Student: One lysine stands out near the binder's C-terminal end, because its positive charge sits among three acidic residues of the target. That target is a Peptidase M15B domain-containing protein from Cellulomonas.
The target chain, possibly one domain of the protein, reads: MPTADGDGSNGHMPASAMCQVPWGTDQLGFAQYLRCDAADALTALNEAFRAQFGASLDMDLTYRSYDDQVAMKQAFGGLAAAPGTSSHGLGTALDVQEWPETYGFGTARYDWLVANGPTYGWYAPARVRQGQPYEEYWHFEYGPGRTS
The starting minibinder, 93 residues long, reads: SLADELEKMSFSELVEVLKANEGKGNLTADDFSVLGRRFLENVDTEPVELLAEFAKLFMKQASKKFGIKYPTNFESDERAVIYLKAFLMKVSR

Co-folded model of the target and the binder:
């Protein structure tokens, strides 16, 4: 959850900079937050996605608070990333559902998101592309003016 | 320690450890950390049925031990495996 007194560092995003994604919840039914410009851009992308596929993006993870990062570190120790270093800690990252038959590499949805997301400032980072050590077909990041 | 023994086991033996501890709550955070890493190391090379059995047992026991929420049902063995893989990757990133 964003907090009123967050300072904008990783996992400490202030509630005033964060907007709820209106069409979805994560796989566990929790509300999803993004930095408001990222949320607005995703909303526009989702309208185009709905026009193409007849349904909204199937959302999973967006924002991971510092407290959530600490809890994961406590539960999983050396397996967990250091708190304050999550790629989801700034409200500019999105995981769609991890359904290989729907969003996996080479699916119509994945190919469309890679091709069309950049118009809205949403990119699949090079590090998560197919064949990379960190390949994650579900992971996209917001950054206006990015090339990948 | 059990964590030290988990480092040496075959993947099928790791599944047997999870089965033997079902309902007992004896696995520690160190044990879950090793089990998670061993899952990720083996996720591309083990049979999907064995991976799914691991994933379901792991998630249920980690949830009970640490209060971590997870889906209680999966549409397929493949979905259970992918969920745990993604969960553990997200923990590390």
What does the lysine do, and what surrounds it?

Tutor: Structures and outcomes here are all computed, and none has been measured. In the starting model, binder Lys90 on helix 5 forms salt bridges with target Asp60, Asp95 and Glu98, and its backbone hydrogen-bonds to target Arg64. Elsewhere on helix 5, Ala86 lies against target Glu98 and Trp138, while Val91 lies against target Met72, Phe76 and Ala80. Target Phe76, on a helix, is a nonpolar hub: binder Phe32, Phe58, Ile68 and Phe87 all press on it too.

Student: Take the mutant that combines A29H, S33V and K90E. Ala29 only grazes target Gln74 and Ala75, the Ser33 side chain hydrogen-bonds to the backbone of target Phe76, and Lys90 holds those acids. How does it fare?

Tutor: It is predicted to impair binding by a large margin, so the parent sequence stays as it was. The model finds no reliable placement for this mutant, so no new contacts can be read. A negative Glu90 would probably be repelled by the target's acids, but with three changes made together, the blame cannot be assigned.

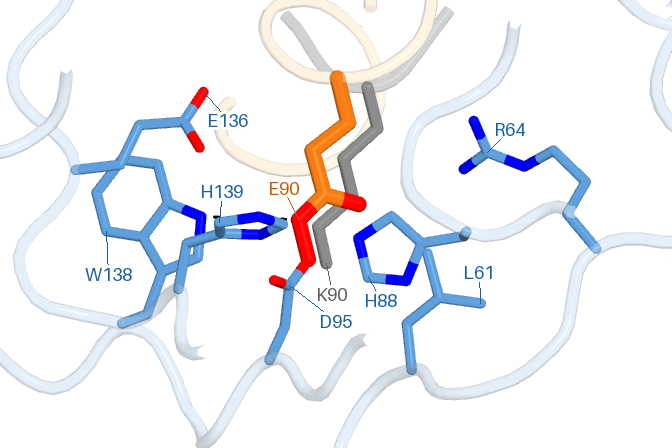
Close-up of K90E, with the old side chain gray, the new one orange, and target residues including Arg64, Asp95 and Trp138 blue. Dashes in these pictures mark polar contacts in a single prediction; the discussion ignores those that don't recur across predictions.

Student: Now A86K alone. Ala86 is a small residue on helix 5, resting on target Glu98 and Trp138. Could a lysine work there?

Tutor: The prediction is again a large impairment, and the change is dropped. The binder no longer docks in a trustworthy way. Opposite charges might have suggested a partnership with target Glu98, so the likelier problem is size: a long side chain where a methyl group had fitted.

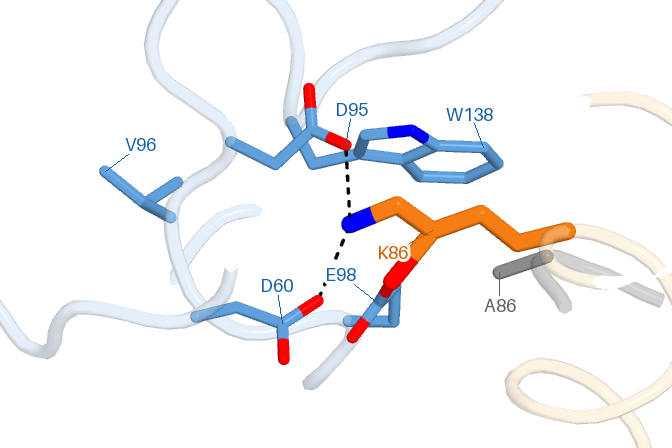
Close-up of A86K, with target residues including Asp95, Glu98 and Trp138.

Student: K90M tests the lysine by itself. Methionine is also long and flexible, but it has no charge to offer target Asp60, Asp95 and Glu98. What happens?

Tutor: Binding is predicted to be impaired severely, and Lys90 remains in the parent sequence. The model cannot place this mutant with confidence either. Since this is a single change, it says more than the earlier triple mutant did: the positive charge itself probably matters, because a similarly long neutral side chain does not replace it.

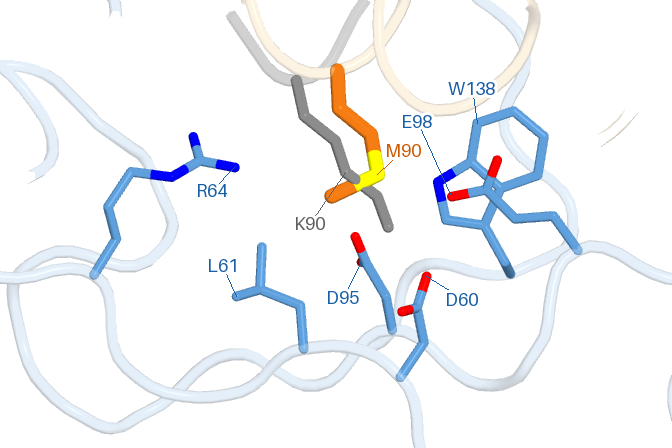
Close-up of K90M, with target residues including Asp60, Asp95 and Glu98.

Student: Back to position 86, with A86F. This swaps the alanine on target Glu98 and Trp138 for a large aromatic residue. Does a ring suit target Trp138?

Tutor: This mutant is predicted to impair binding, plainly though not drastically, so Ala86 stays. Phe86 still packs on target Glu98 and Trp138. Nearby, binder Leu88 gains contact with target Phe76, while binder Ile82 loses target Pro100. The bulk of the ring may push the helix slightly out of its best fit.

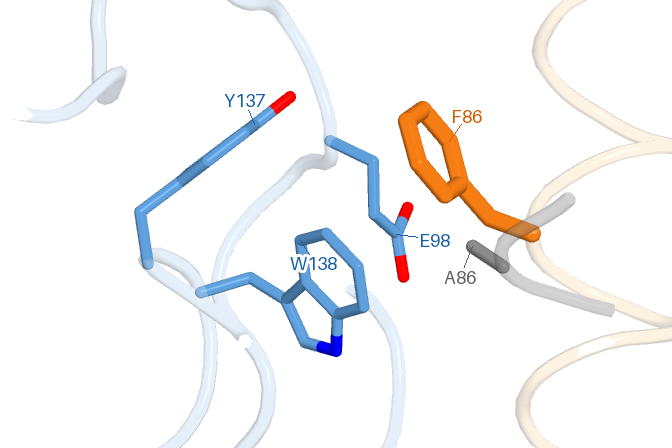
Close-up of A86F, with target residues Glu98, Tyr137 and Trp138.

Student: And K90H? Histidine can carry a positive charge, so it might keep something of the lysine's salt bridges to target Asp60, Asp95 and Glu98.

Tutor: It is not predicted to be enough. Binding is much impaired, the pose is unreliable, and the parent sequence is unchanged. Histidine is shorter than lysine and often uncharged near neutral pH, so it is probably a weak substitute among these acids.

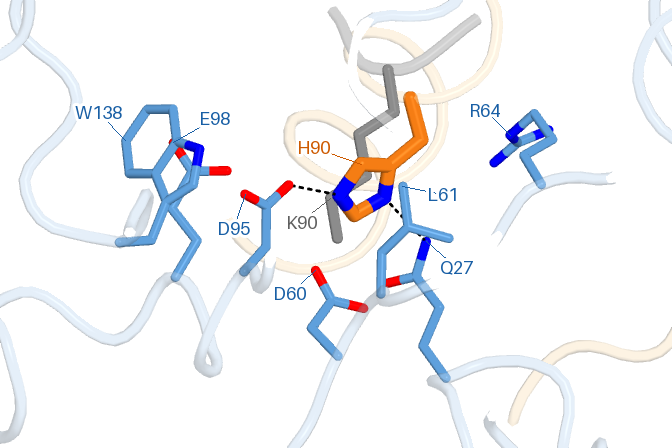
Close-up of K90H, with target residues including Asp60, Asp95 and Glu98.

Student: Next door is V91I. Val91 packs on target Met72, Phe76 and Ala80, and it shares a backbone-to-backbone hydrogen bond with target Ala81. What does one more carbon do?

Tutor: It is predicted to improve binding by a large margin. The change is kept, and Ile91 joins the parent sequence. Ile91 keeps all the old contacts, including the backbone bond, and adds packing on target Leu79. The likely reason is simply more nonpolar surface against a nonpolar patch.

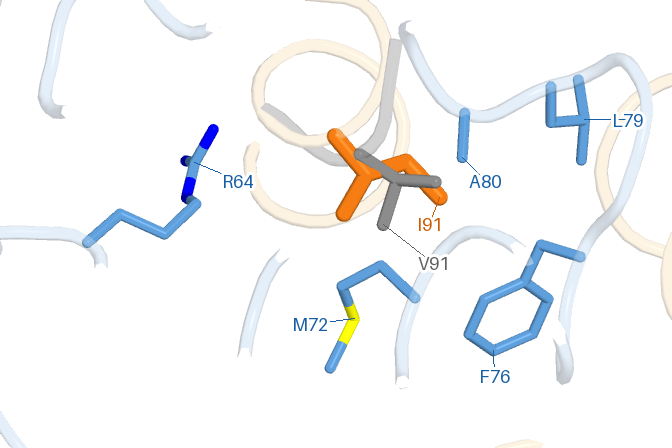
Close-up of V91I, with target residues including Met72, Phe76, Leu79 and Ala80.

Student: The following mutant carries A86Y, K90S and S92F. Ala86 touches target Glu98 and Trp138, Lys90 holds its acids, and Ser92 has only marginal contact with target Leu79, Ala80 and Ala81. What is the outcome?

Tutor: A large predicted impairment, and none of the three changes is carried forward. No dependable pose emerges, so the new side chains' contacts are unknown. Serine has no charge to offer the target's acids, which may well contribute, but the trio cannot be separated.

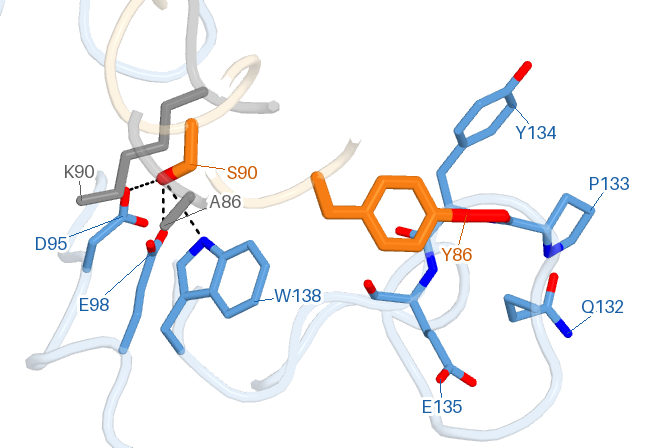
Close-up of K90S and A86Y, with target residues including Asp95, Glu98, Tyr134 and Trp138.

Student: Another triple is F58D, K69R and R93H. Phe58, on helix 4, packs on target Phe76. Lys69, in a loop, just brushes target Leu28. Arg93, at the C-terminus, has a salt bridge with target Glu136, packs on target Tyr134 and Glu136, and makes backbone hydrogen bonds to target Ser86 and Ser87. Is that too much to disturb?

Tutor: The mutant is predicted to improve binding, and all three changes enter the parent sequence. Asp58 has no steady contact with the target. Arg69 packs on target Leu28 and Phe30, and His93 keeps backbone bonding to target Ser87 while hydrogen-bonding to target Glu136. Around them, binder Met59 now reaches target Phe76, Phe66 reaches Gln74, and Ile68 reaches Ala71, though binder Ala29 loses target Ala75. The added packing may help, but the gain belongs to the set, not to any one member.

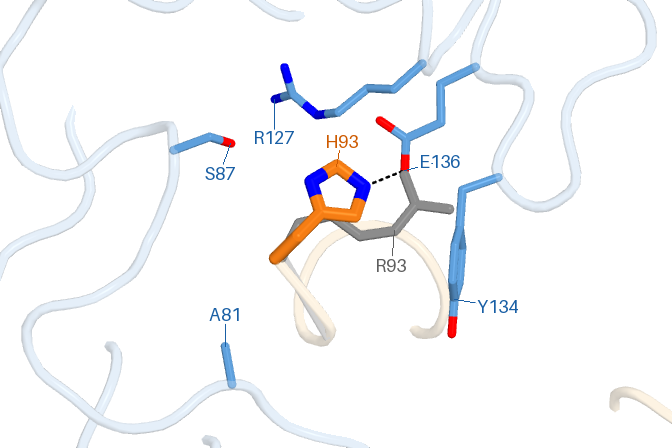
Close-up of R93H, with target residues including Ser87, Tyr134 and Glu136.

Student: P71L is a single change in the loop between helices 4 and 5. Pro71 packs on target Gln27 and Leu28. Would a more flexible nonpolar residue do as well?

Tutor: The mutant is predicted to impair binding, so Pro71 stays. Leu71 touches the same two target residues, so its own contacts don't explain the result. Elsewhere the picture is mixed. The Ser33 side chain gains a hydrogen bond to the backbone of target Leu79, and binder Ile68 gains target Ala75, but binder Met59 loses target Phe76 and Arg69 loses target Leu28. Those losses may be part of the cost.

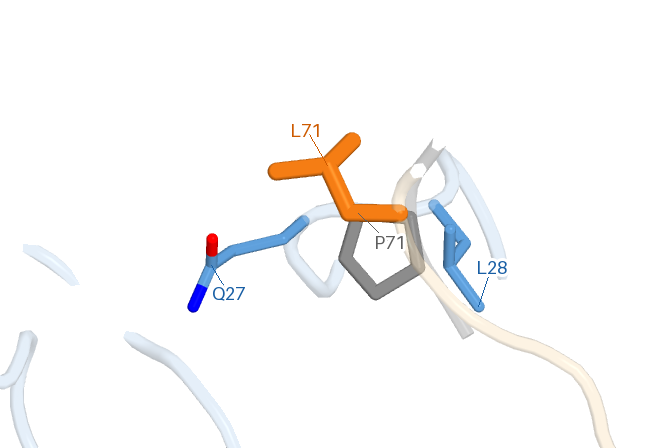
Close-up of P71L, with target residues Gln27 and Leu28.

Student: Then A62V, on helix 4. Ala62 sits close to target Phe76 but hardly meets it. What does valine do?

Tutor: Here the prediction is improved binding, and Val62 becomes part of the parent sequence. Val62 packs on target Phe76, and binder Ala29 is again in contact with target Ala75. A slightly larger nonpolar side chain probably covers the aromatic ring better.

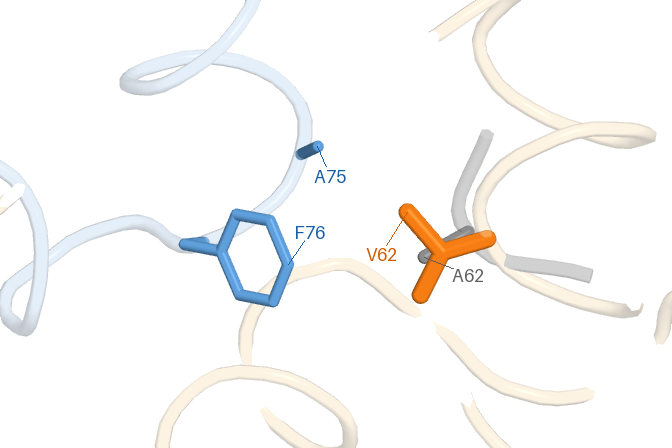
Close-up of A62V, with target residues Ala75 and Phe76.

Student: P71L returns, this time with A29G and R37T. Ala29 packs on target Ala75, Arg37 has slight contact with target Leu79, and Pro71 packs on target Gln27 and Leu28. Does the company change anything?

Tutor: The combination is predicted to impair binding, and the parent sequence stands. Leu71 keeps its two partners, Thr37 still only skims target Leu79, and Gly29 has loose contact with target Gln74 through Gly77. Binder Met59 loses target Phe76 again. Glycine offers less nonpolar surface than alanine, a possible factor, but the three effects cannot be told apart.

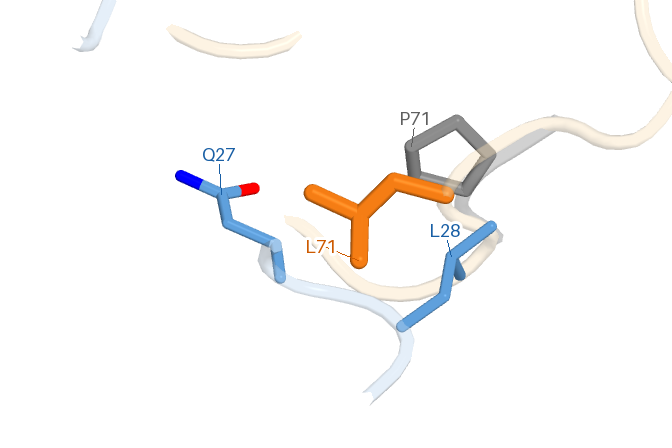
Close-up of P71L, with target residues Gln27 and Leu28.

Student: What about D58F, which restores the original phenylalanine? Asp58 has no steady partner on the target, and a phenylalanine there could reach target Phe76.

Tutor: It does reach it, yet the mutant is predicted to impair binding, so Asp58 is retained. Phe58 packs on target Phe76, and binder His93 gains target Tyr134. In exchange, binder Met59 loses target Phe76, Phe66 loses Gln74, and Ile68 loses Ala71. Perhaps the bulky ring displaces its neighbors. In this background, at least, aspartate is favored over phenylalanine.

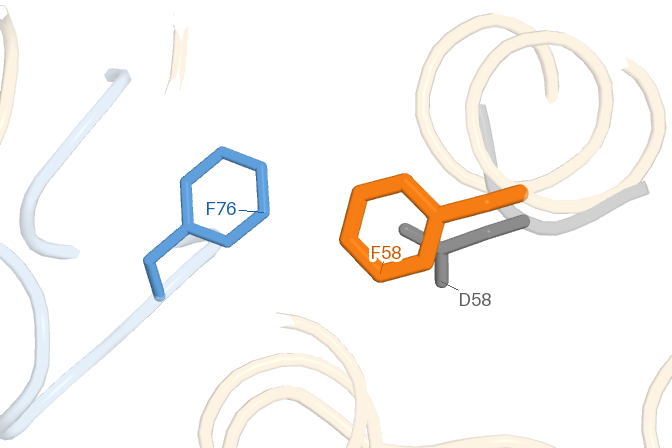
Close-up of D58F, with target residue Phe76.

Student: I68E places a charge in the loop after helix 4. Ile68 packs on target Ala71 and Met72. How does glutamate do?

Tutor: Predicted binding is strongly impaired, and Ile68 stays. Glu68 ends up near target Leu28 and Phe30, with little real contact. Binder Phe66 shifts onto target Ala71 and Met72, losing Gln74, and binder Tyr70 also moves onto Met72. Binder Ser33 and Met59 both lose their packing on target Phe76. A charged side chain is probably a poor match for this nonpolar patch.

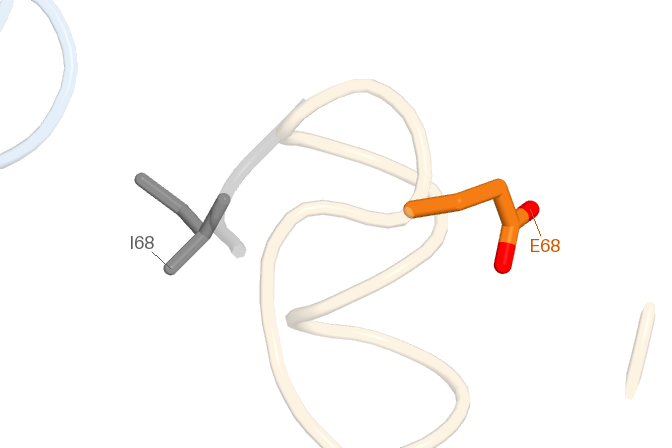
Close-up of I68E, with the old binder laid onto the new pose and no target residue close enough to be drawn.

Student: S33I isolates the helix 3 serine. Ser33 packs on target Phe76, and its side chain hydrogen-bonds to that residue's backbone. Could isoleucine make up for the lost bond with grease?

Tutor: The prediction says no: binding is heavily impaired, no credible pose appears, and Ser33 remains. Isoleucine's side chain cannot form hydrogen bonds, so losing that bond is a likely part of the cost.

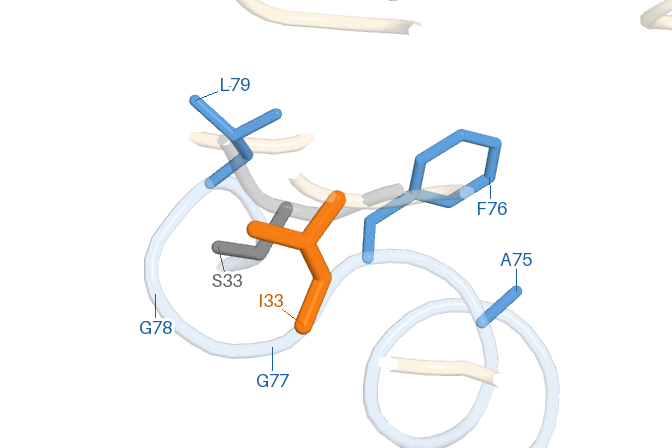
Close-up of S33I, with target residues including Phe76, Gly78 and Leu79.

Student: Suppose position 33 shrinks instead, in a mutant with S33G, Y70F and P71L. Ser33 has its bond and packing at target Phe76, Tyr70 lightly touches target Leu28, and Pro71 packs on target Gln27 and Leu28.

Tutor: That mutant is also predicted to impair binding greatly, and nothing is kept. Gly33 and Leu71 retain only faint contact with the target, and Phe70 is no closer than Tyr70 was. Binder Met59 loses target Phe76, although His93 gains Tyr134. Glycine has no side chain to form the serine's hydrogen bond, which fits the result, but the other two changes may contribute.

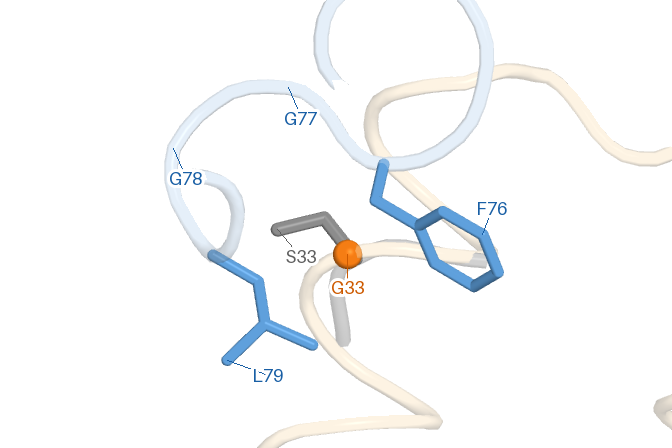
Close-up of S33G, with target residues including Phe76, Gly78 and Leu79.

Student: F32Y is a gentle-looking change. Phe32, on helix 3, packs on target Phe76, and tyrosine keeps the ring but adds a hydroxyl. Does it matter?

Tutor: It does in the model: the mutant is predicted to impair binding, so Phe32 stays. Tyr32 has only weak contact with target Ala75 and Phe76, and binder Ala29 loses target Ala75, while His93 gains Tyr134. The polar hydroxyl probably sits poorly against this nonpolar surface.

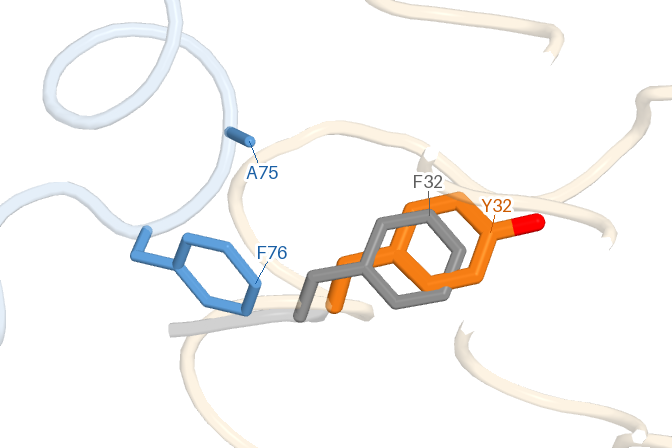
Close-up of F32Y, with target residues Ala75 and Phe76.

Student: And G36N, also on helix 3? Gly36 passes close to target Leu79 without packing on it.

Tutor: This one is predicted to impair binding as well, and Gly36 is retained. Asn36 packs on target Phe76, binder Arg37 packs on target Leu79, and His93 gains a hydrogen bond to Ser87. Against that, binder Ala29 loses target Ala75, and both Ser33 and Met59 lose their packing on Phe76. The larger side chain may crowd out better-suited neighbors.

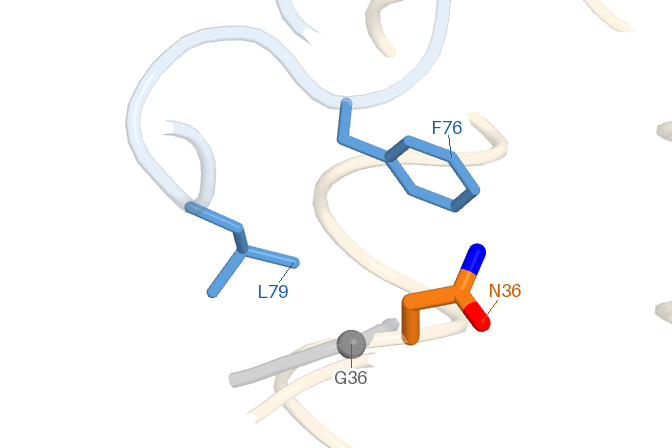
Close-up of G36N, with target residues Phe76 and Leu79.

Student: Where does that leave the best design?

Tutor: With the parent sequence as it now stands, which differs from the start by F58D, A62V, K69R, V91I and R93H. It is predicted to bind far better than the starting design, and its modelled interface is confident.
The final binder reads: SLADELEKMSFSELVEVLKANEGKGNLTADDFSVLGRRFLENVDTEPVELLAEFAKLDMKQVSKKFGIRYPTNFESDERAVIYLKAFLMKISH

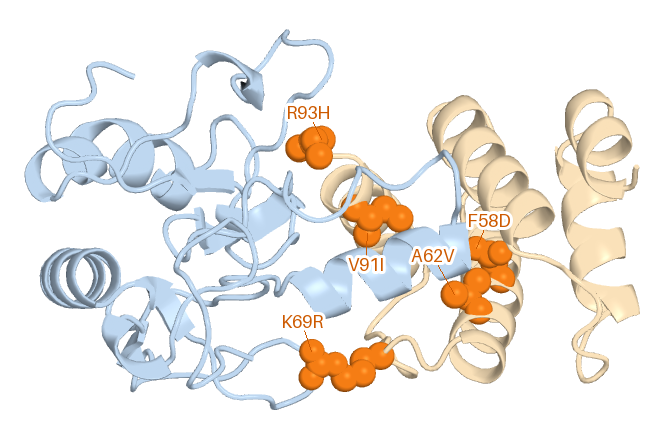
The whole final complex, with the target pale blue, the binder pale orange, and the side chains that differ from the start shown as orange spheres.

Student: So what does this target want from a binder?

Tutor: The predictions favor a long, positively charged side chain at position 90, facing target Asp60, Asp95 and Glu98. Neither methionine nor histidine replaces lysine there. Position 86, beside target Glu98 and Trp138, favors a small residue: lysine and phenylalanine both cost predicted binding.

Around target Phe76 and its neighbors, the predictions favor close-fitting nonpolar side chains: isoleucine at 91, valine at 62, phenylalanine at 32 and isoleucine at 68. Avoid a charge at 68 or an added hydroxyl at 32. More grease is not always better, though. Serine is favored over isoleucine at 33, where its side chain bonds to the target's backbone, and aspartate over phenylalanine at 58, even though aspartate has no steady contact. Glycine at 36 and proline at 71 are also best left alone.

Some doubt remains. Arg69 and His93 arrived together with Asp58, so their separate worth is unknown. Binder Arg79, which pairs with target Glu101, and Ile82, Tyr83, Phe87 and Met89 also line the modelled interface, but no change tests them. A new contact is therefore worth having only if the neighboring contacts survive it.